# Fitting a helical minibinder to the thioesterase PaaI

How can a small protein grip a surface where water-loving charges surround a few greasy side chains? That was the problem on hydroxyphenylacetyl-CoA thioesterase PaaI, where the site, mostly strands, set a tryptophan and a tyrosine among arginines and glutamates.

Target sequence: MRERIAADPFCRLLGIHLEALAPGYARLSMTVRPDMANFHGVGHGGAVFALADAAHAAASNSHGVPAVALHVGLHYVAPARPGERLVAEAWEEDRGRRTALYRLAVRRHPDGRLVAAGHGRVFREEPGGGSPPRLGPGAGPLGADAGPAGAARPGPSRDDGEAQR

Starting binder: SREEAEDEADDFASSAVDSAEEEVKEAAKEGDVDKVISRLMSKVQKKLRALKASGRYPGAQDEARDRVSEKMDELLKKYGLIDN

The two are predicted to dock like this:
Amino acid sequence: MRERIAADPFCRLLGIHLEALAPGYARLSMTVRPDMANFHGVGHGGAVFALADAAHAAASNSHGVPAVALHVGLHYVAPARPGERLVAEAWEEDRGRRTALYRLAVRRHPDGRLVAAGHGRVFREEPGGGSPPRLGPGAGPLGADAGPAGAARPGPSRDDGEAQR
Amino acid sequence: SREEAEDEADDFASSAVDSAEEEVKEAAKEGDVDKVISRLMSKVQKKLRALKASGRYPGAQDEARDRVSEKMDELLKKYGLIDN
Repeated sequence: MRERIAADPFCRLLGIHLEALAPGYARLSMTVRPDMANFHGVGHGGAVFALADAAHAAASNSHGVPAVALHVGLHYVAPARPGERLVAEAWEEDRGRRTALYRLAVRRHPDGRLVAAGHGRVFREEPGGGSPPRLGPGAGPLGADAGPAGAARPGPSRDDGEAQR
Repeated sequence: SREEAEDEADDFASSAVDSAEEEVKEAAKEGDVDKVISRLMSKVQKKLRALKASGRYPGAQDEARDRVSEKMDELLKKYGLIDN
């Protein structure tokens, strides 16, 4: 995972760096550049989101089981300005066989002010049982959609049991 | 009680991060701090699961996470592993 972040062209473009990785946890940083500011002089929400999403991806893929994002949501609570360093953390809150939930937070450094917070949910591609056989032309033969249910599906609100295959 | 759970979360966060300080200091010289942080955060995650499983204090997990994040940030800054 560490090498994947370092080699990711989008992370390089934004200056996103991995600071820490553990099972179910990731901490990444980025300095807000002037070219990331919107017309109000505040770091673009899209750049903040990209940092949080990278943390989410790193944490969710930290178990050796491929995971793809189903949902990522942030609430922006404070501005980040050019020159400020942001730190994003992703903390695993729950992990099942097929899905996992992560808490996301982006804070500015050095004062620790919360900039954005939210959650991400992933679909875990367990060997031998993760994806449906086919998703349609672009996604493989059938799909569990990365899957049909995939983007929206696995709400763990029900048993993810057999009845829902 | 609520206060006990908050104190426990604070005590855990302080103890876990402070106990890693010597390792972080040495990693700063050698440049392999990620392993030290990974071990620390694995321990922290186990404790947070136990705190959640207790069910007694909604929000205690968020408090513990915030305290660990704050202390980790201070420790990394202290040894020049992140900028001010």

The 84-residue binder approached with helices 2 and 3. Its M41, V44, Q45, L48, R65 and V68 gathered around target W91, while its charged residues formed salt bridges nearby.

All structures and outcomes here came from a structural model, and remain plausible but untested predictions. Each mutant was built from, and compared with, the best design so far, called the template.

## S15E

With S15E, computed binding stayed about level. Neither serine nor glutamate at this helix 1 position kept contact with the target, so the template was retained.

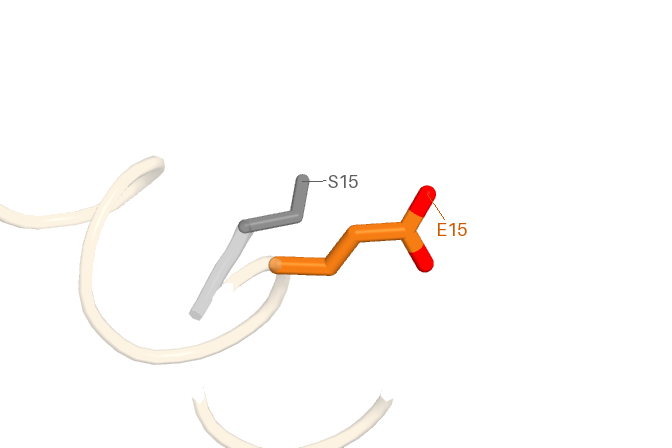
S15E, with the old binder overlaid on the new pose; close-ups show old side chains gray, new ones orange and any nearby target residues blue. Only one of the repeated predictions is pictured each time, with dashes for its possible hydrogen bonds; only those that persist from model to model count as bonds in the text.

## D66Y

D66Y was predicted to bind more tightly and became the template. On helix 3, aspartate had formed a salt bridge with target R107; tyrosine instead lay against R107 and G112. The pose shifted, bringing binder M72 onto target Y25 and giving binder S69 a hydrogen bond to target R27. The benefit may have come partly from this reseating.

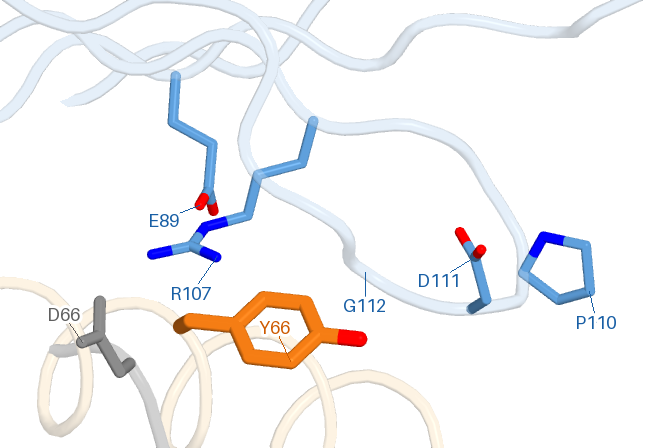
D66Y with target E89, R107 and G112.

## A50E and Q61F

Together, A50E and Q61F produced a large predicted loss and were discarded. The model could no longer place the binder reliably. Neither A50 on helix 2 nor Q61 on helix 3 had steadily touched the target, so contacts offered no explanation.

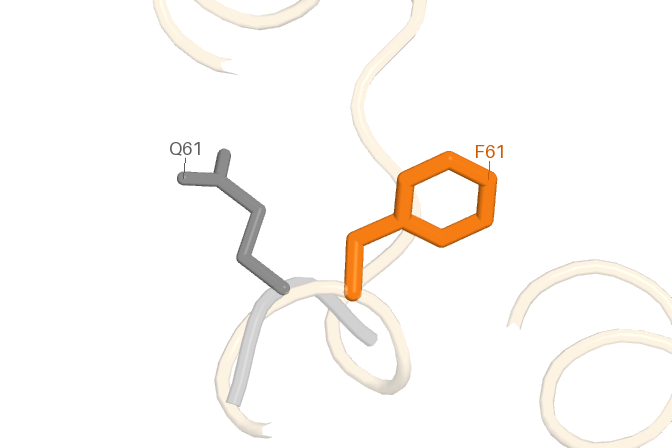
Q61F overlaid on the template's pose, with no target residue nearby.

## D73Q

Computed binding went up with D73Q, making it the template. This helix 3 position traded its salt bridge with target R27 for packing against the same arginine. An exposed salt bridge must compete with water, and the longer, neutral glutamine perhaps covered R27 at less cost.

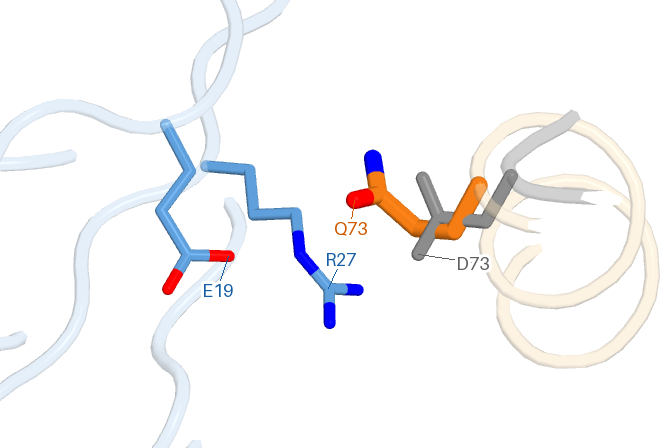
D73Q with target E19 and R27.

## Q73L

Q73L was a poorer predicted binder, so glutamine stayed. Leucine still rested on target R27, but binder V68 lost target W91 and binder M72 lost target Y25. A branched, wholly nonpolar side chain here may have unsettled helix 3.

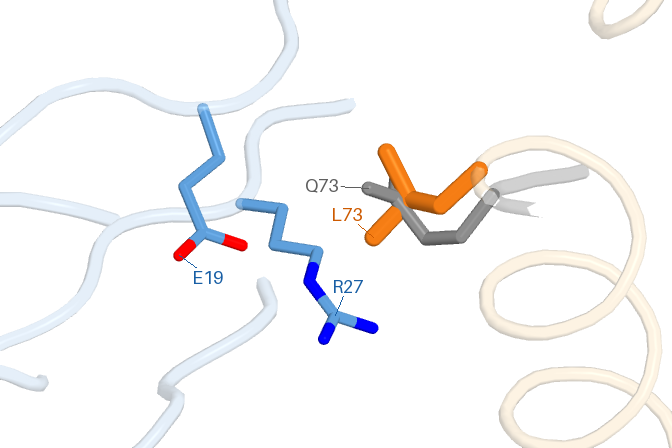
Q73L with target E19 and R27.

## V33W, D34L, R65L and M72N

The mutant carrying V33W, D34L, R65L and M72N was predicted to bind far more weakly, with no dependable placement, and was dropped. On helix 2, V33 had grazed target R2 and D34 had paired with its charge. On helix 3, R65 had engaged target W91, E93 and R103, and M72 had covered target Y25. Losing charge pairs or packing could have mattered, but no replacement could be singled out.

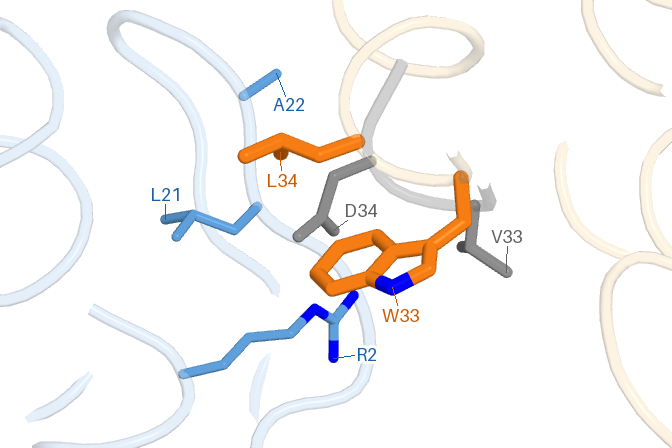
D34L and V33W overlaid on the template's pose, with target R2, L21 and A22.

## S38I, D62Y, Y66W and S69H

Computed binding fell steeply with S38I, D62Y, Y66W and S69H, and the template stood. Binder S38 had skimmed target L21 to P23. Along helix 3, D62 had paired with target R103, Y66 had met R107 and G112, and S69 had hydrogen-bonded to R27 and E89. Every replacement added bulk, so crowding was plausible, though no trustworthy pose emerged.

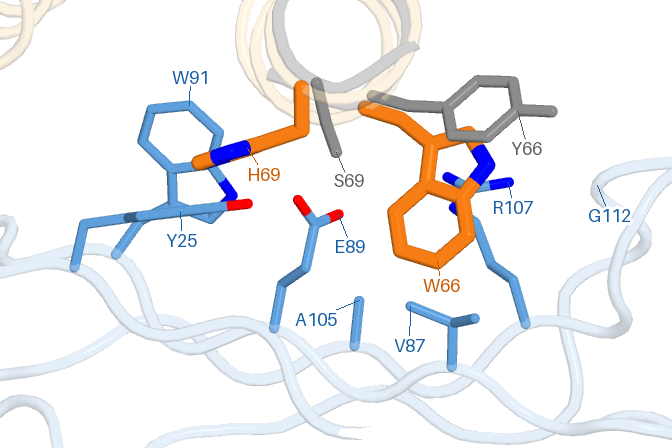
S69H and Y66W overlaid on the template's pose, with target Y25, E89, W91 and R107.

## Q45L and Y66R

Q45L with Y66R gave a predicted gain, and both entered the template. On helix 2, glutamine had only brushed target P23, G24 and E92, whereas leucine settled on G24, whose lack of a side chain leaves backbone open to cover. Binder R66 lay against target R107 despite their like charges, as arginines can. The credit could not be divided.

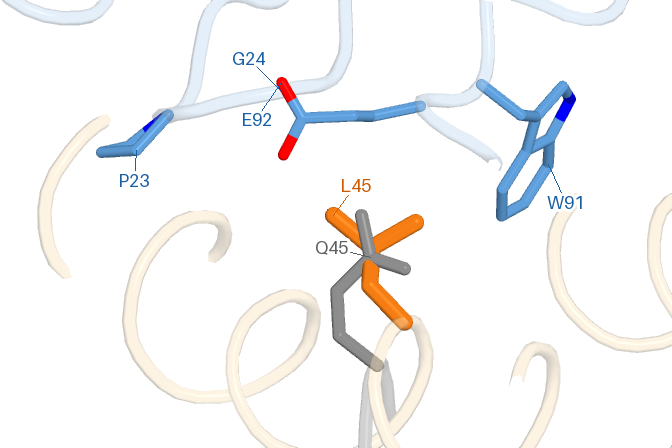
Q45L with target P23, G24, W91 and E92.

## S38A and Q61F

Computed binding went down with S38A and Q61F, and the pair was set aside. On helix 2, alanine still grazed target A22 and P23 but no longer L21, while binder F61 found no steady partner. Such small changes left the cause unclear.

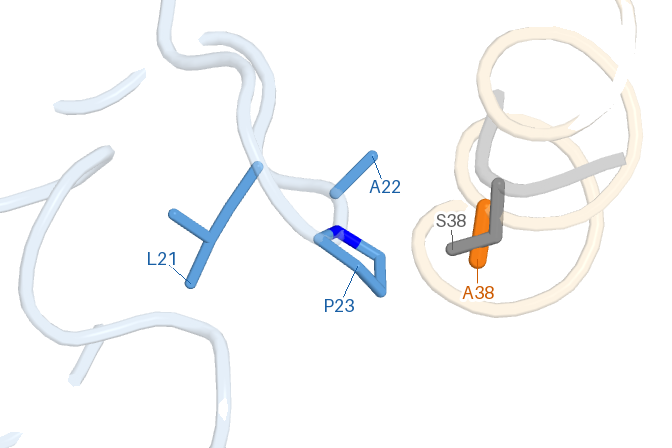
S38A with target L21, A22 and P23.

## I37V, P58D, Q61F and D83P

Combining I37V, P58D, Q61F and D83P made a better predicted binder and a new template. On helix 2, the smaller valine kept target A20 and exchanged A22 for Y25, while binder D34 gained a hydrogen bond to the backbone of target L21. The helix perhaps sat more snugly. Binder F61 and the loop residues D58 and P83 made no steady target contact, though indirect contributions remained possible.

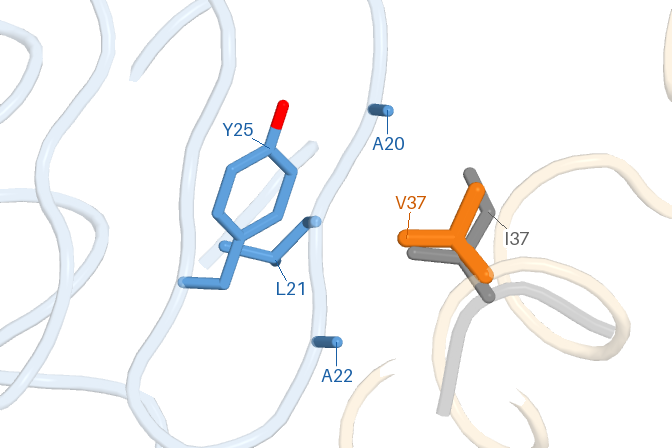
I37V with target A20, L21, A22 and Y25.

## S38Y and R65V

A large predicted loss followed S38Y and R65V, so neither was kept. No reliable pose was found. Tyrosine may have crowded target L21 to P23, and valine could supply neither arginine's reach across target W91 nor its salt bridge to E93.

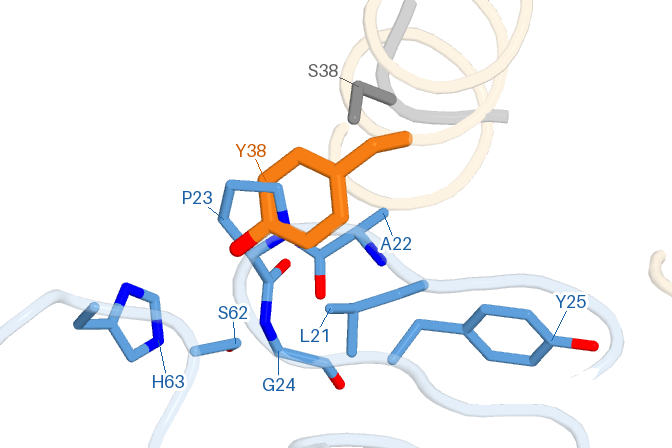
S38Y overlaid on the template's pose, with target L21 through Y25.

## L48I

L48I was predicted to bind more weakly, and leucine remained. This helix 2 residue had pressed on target W91, but isoleucine made no steady contact. The two are equally large, so branching nearer the backbone probably cost the reach to the ring.

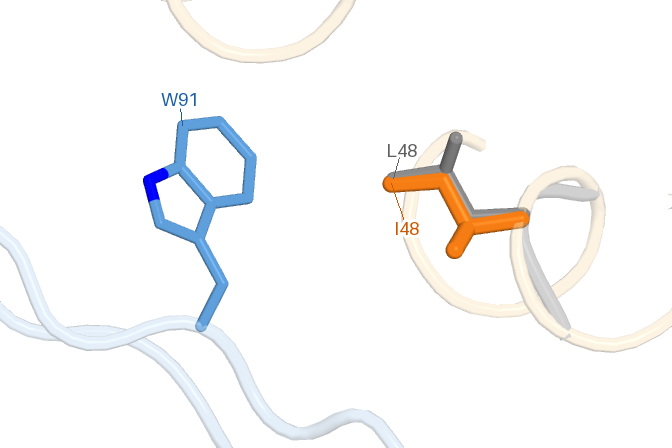
L48I with target W91.

## S69H

S69H alone sent computed binding sharply down and was rejected. Serine on helix 3 had hydrogen-bonded to target R27 and E89; with histidine, the binder's placement became uncertain. The ring was probably too bulky, and this replacement could have sufficed to spoil the earlier mutant containing it.

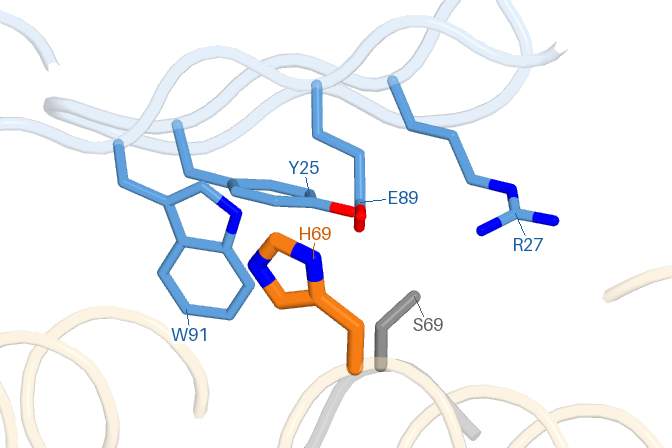
S69H overlaid on the template's pose, with target Y25, R27, E89 and W91.

## R66Y and N84D

R66Y with N84D made a much poorer predicted binder, leaving the template unchanged. Unlike arginine, binder Y66 held no steady target contact, and terminal position 84 had none before or after. The pose shifted, separating binder D34 from the target L21 backbone and binder V37 from target Y25. Tyrosine had helped earlier, so the altered background or the new aspartate may have been responsible.

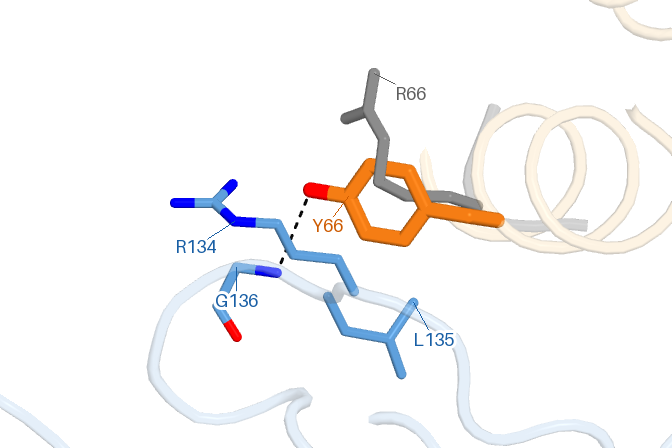
R66Y, with the old binder overlaid on the new pose, near target R134, L135 and G136.

## V37R, L45V, D62E and R65I

With V37R, L45V, D62E and R65I, computed binding dropped heavily, no pose was dependable, and the template stayed. Binder V37 had covered target A20 and Y25, and binder L45 target G24. Binder D62 and R65 had paired with target R103 and E93, respectively. Adding charge at a nonpolar contact or removing it opposite E93 might each have hurt.

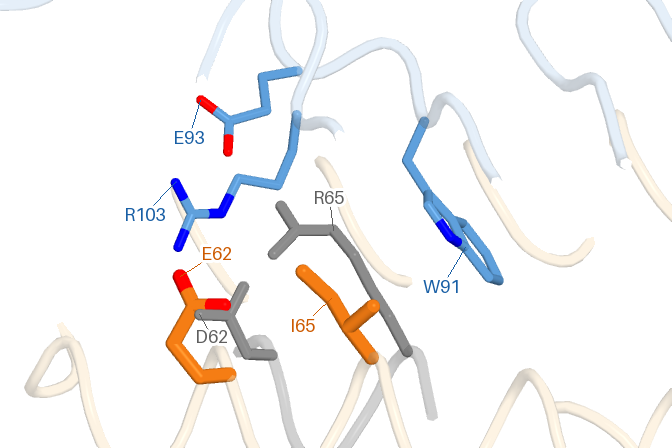
R65I and D62E overlaid on the template's pose, with target W91, E93 and R103.

## S42P

S42P was predicted to bind far more weakly and was discarded. Neither residue steadily touched the target, and contacts elsewhere changed only modestly. Proline lacks a backbone amide hydrogen, so it probably strained helix 2 beside binder M41.

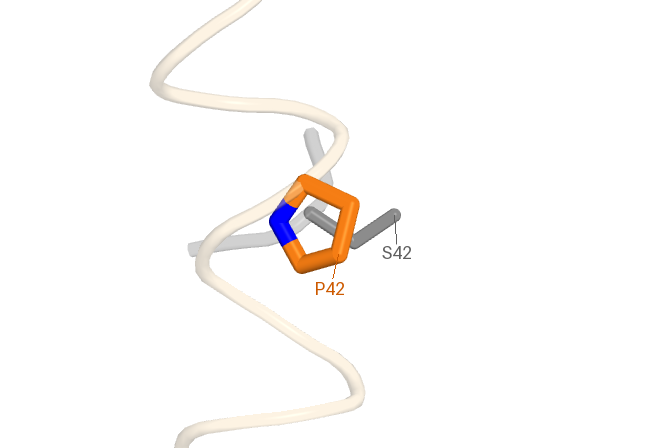
S42P, with no target residue nearby.

## M41R

M41R brought a large predicted loss, with no credible placement, so methionine stayed. It had reached from helix 2 to target A22, Y25 and W91. Arginine presumably forced a charge into that largely nonpolar patch.

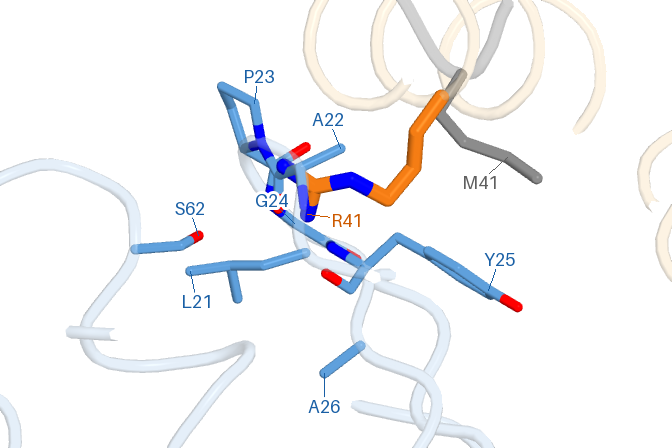
M41R overlaid on the template's pose, with target A22, G24 and Y25.

## S38D, L48F, R65E and R66H

Computed binding plunged with S38D, L48F, R65E and R66H, and none was adopted. Binder S38 had skirted target L21 to P23, L48 and R65 had covered target W91, and R66 had met target R107. Glutamate at binder position 65 might have repelled target E93, but the pose was unreliable and the replacements inseparable.

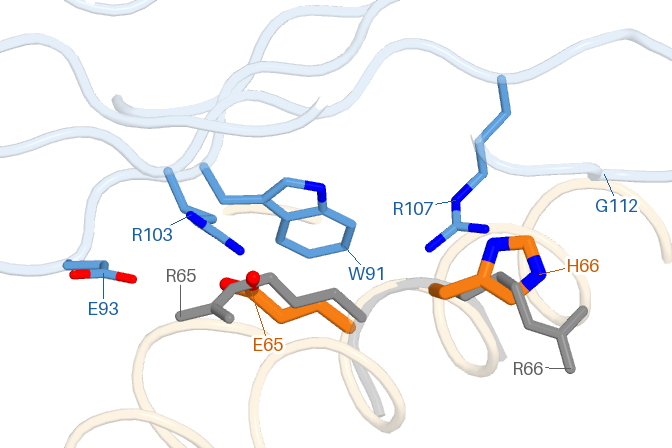
R65E and R66H overlaid on the template's pose, with target W91, E93, R103 and R107.

## What the predictions favored

The best design carried I37V, Q45L, P58D, Q61F, D66R, D73Q and D83P. It was a far better predicted binder than the start, with a confidently modelled interface.

Final binder: SREEAEDEADDFASSAVDSAEEEVKEAAKEGDVDKVVSRLMSKVLKKLRALKASGRYDGAFDEARRRVSEKMQELLKKYGLIPN

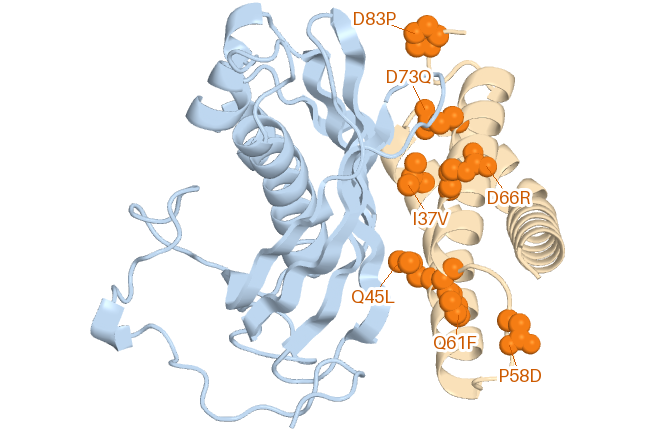
The final complex, target pale blue and binder pale orange, with side chains changed from the start as orange spheres.

The predictions favored nonpolar cover for target Y25 and W91, supplied by binder V37, M41, L48, V68 and M72, with L45 over target G24. Methionine outperformed arginine at binder position 41, and leucine outperformed isoleucine at 48.

Around that center, binder D34 paired with target R2, R49 with E92, K52 and R65 with E93, and D62 with R103. Every mutant replacing binder R65 or S38 fared worse, though always with other changes. Opposite charge was not always preferred: packing by binder R66 served at target R107, and neutral Q73 suited target R27. Binder position 69 favored small, hydrogen-bonding serine between target R27 and E89.

The predictions argued most directly against charge at binder position 41, histidine at 69, isoleucine at 48, leucine at 73 and proline within helix 2.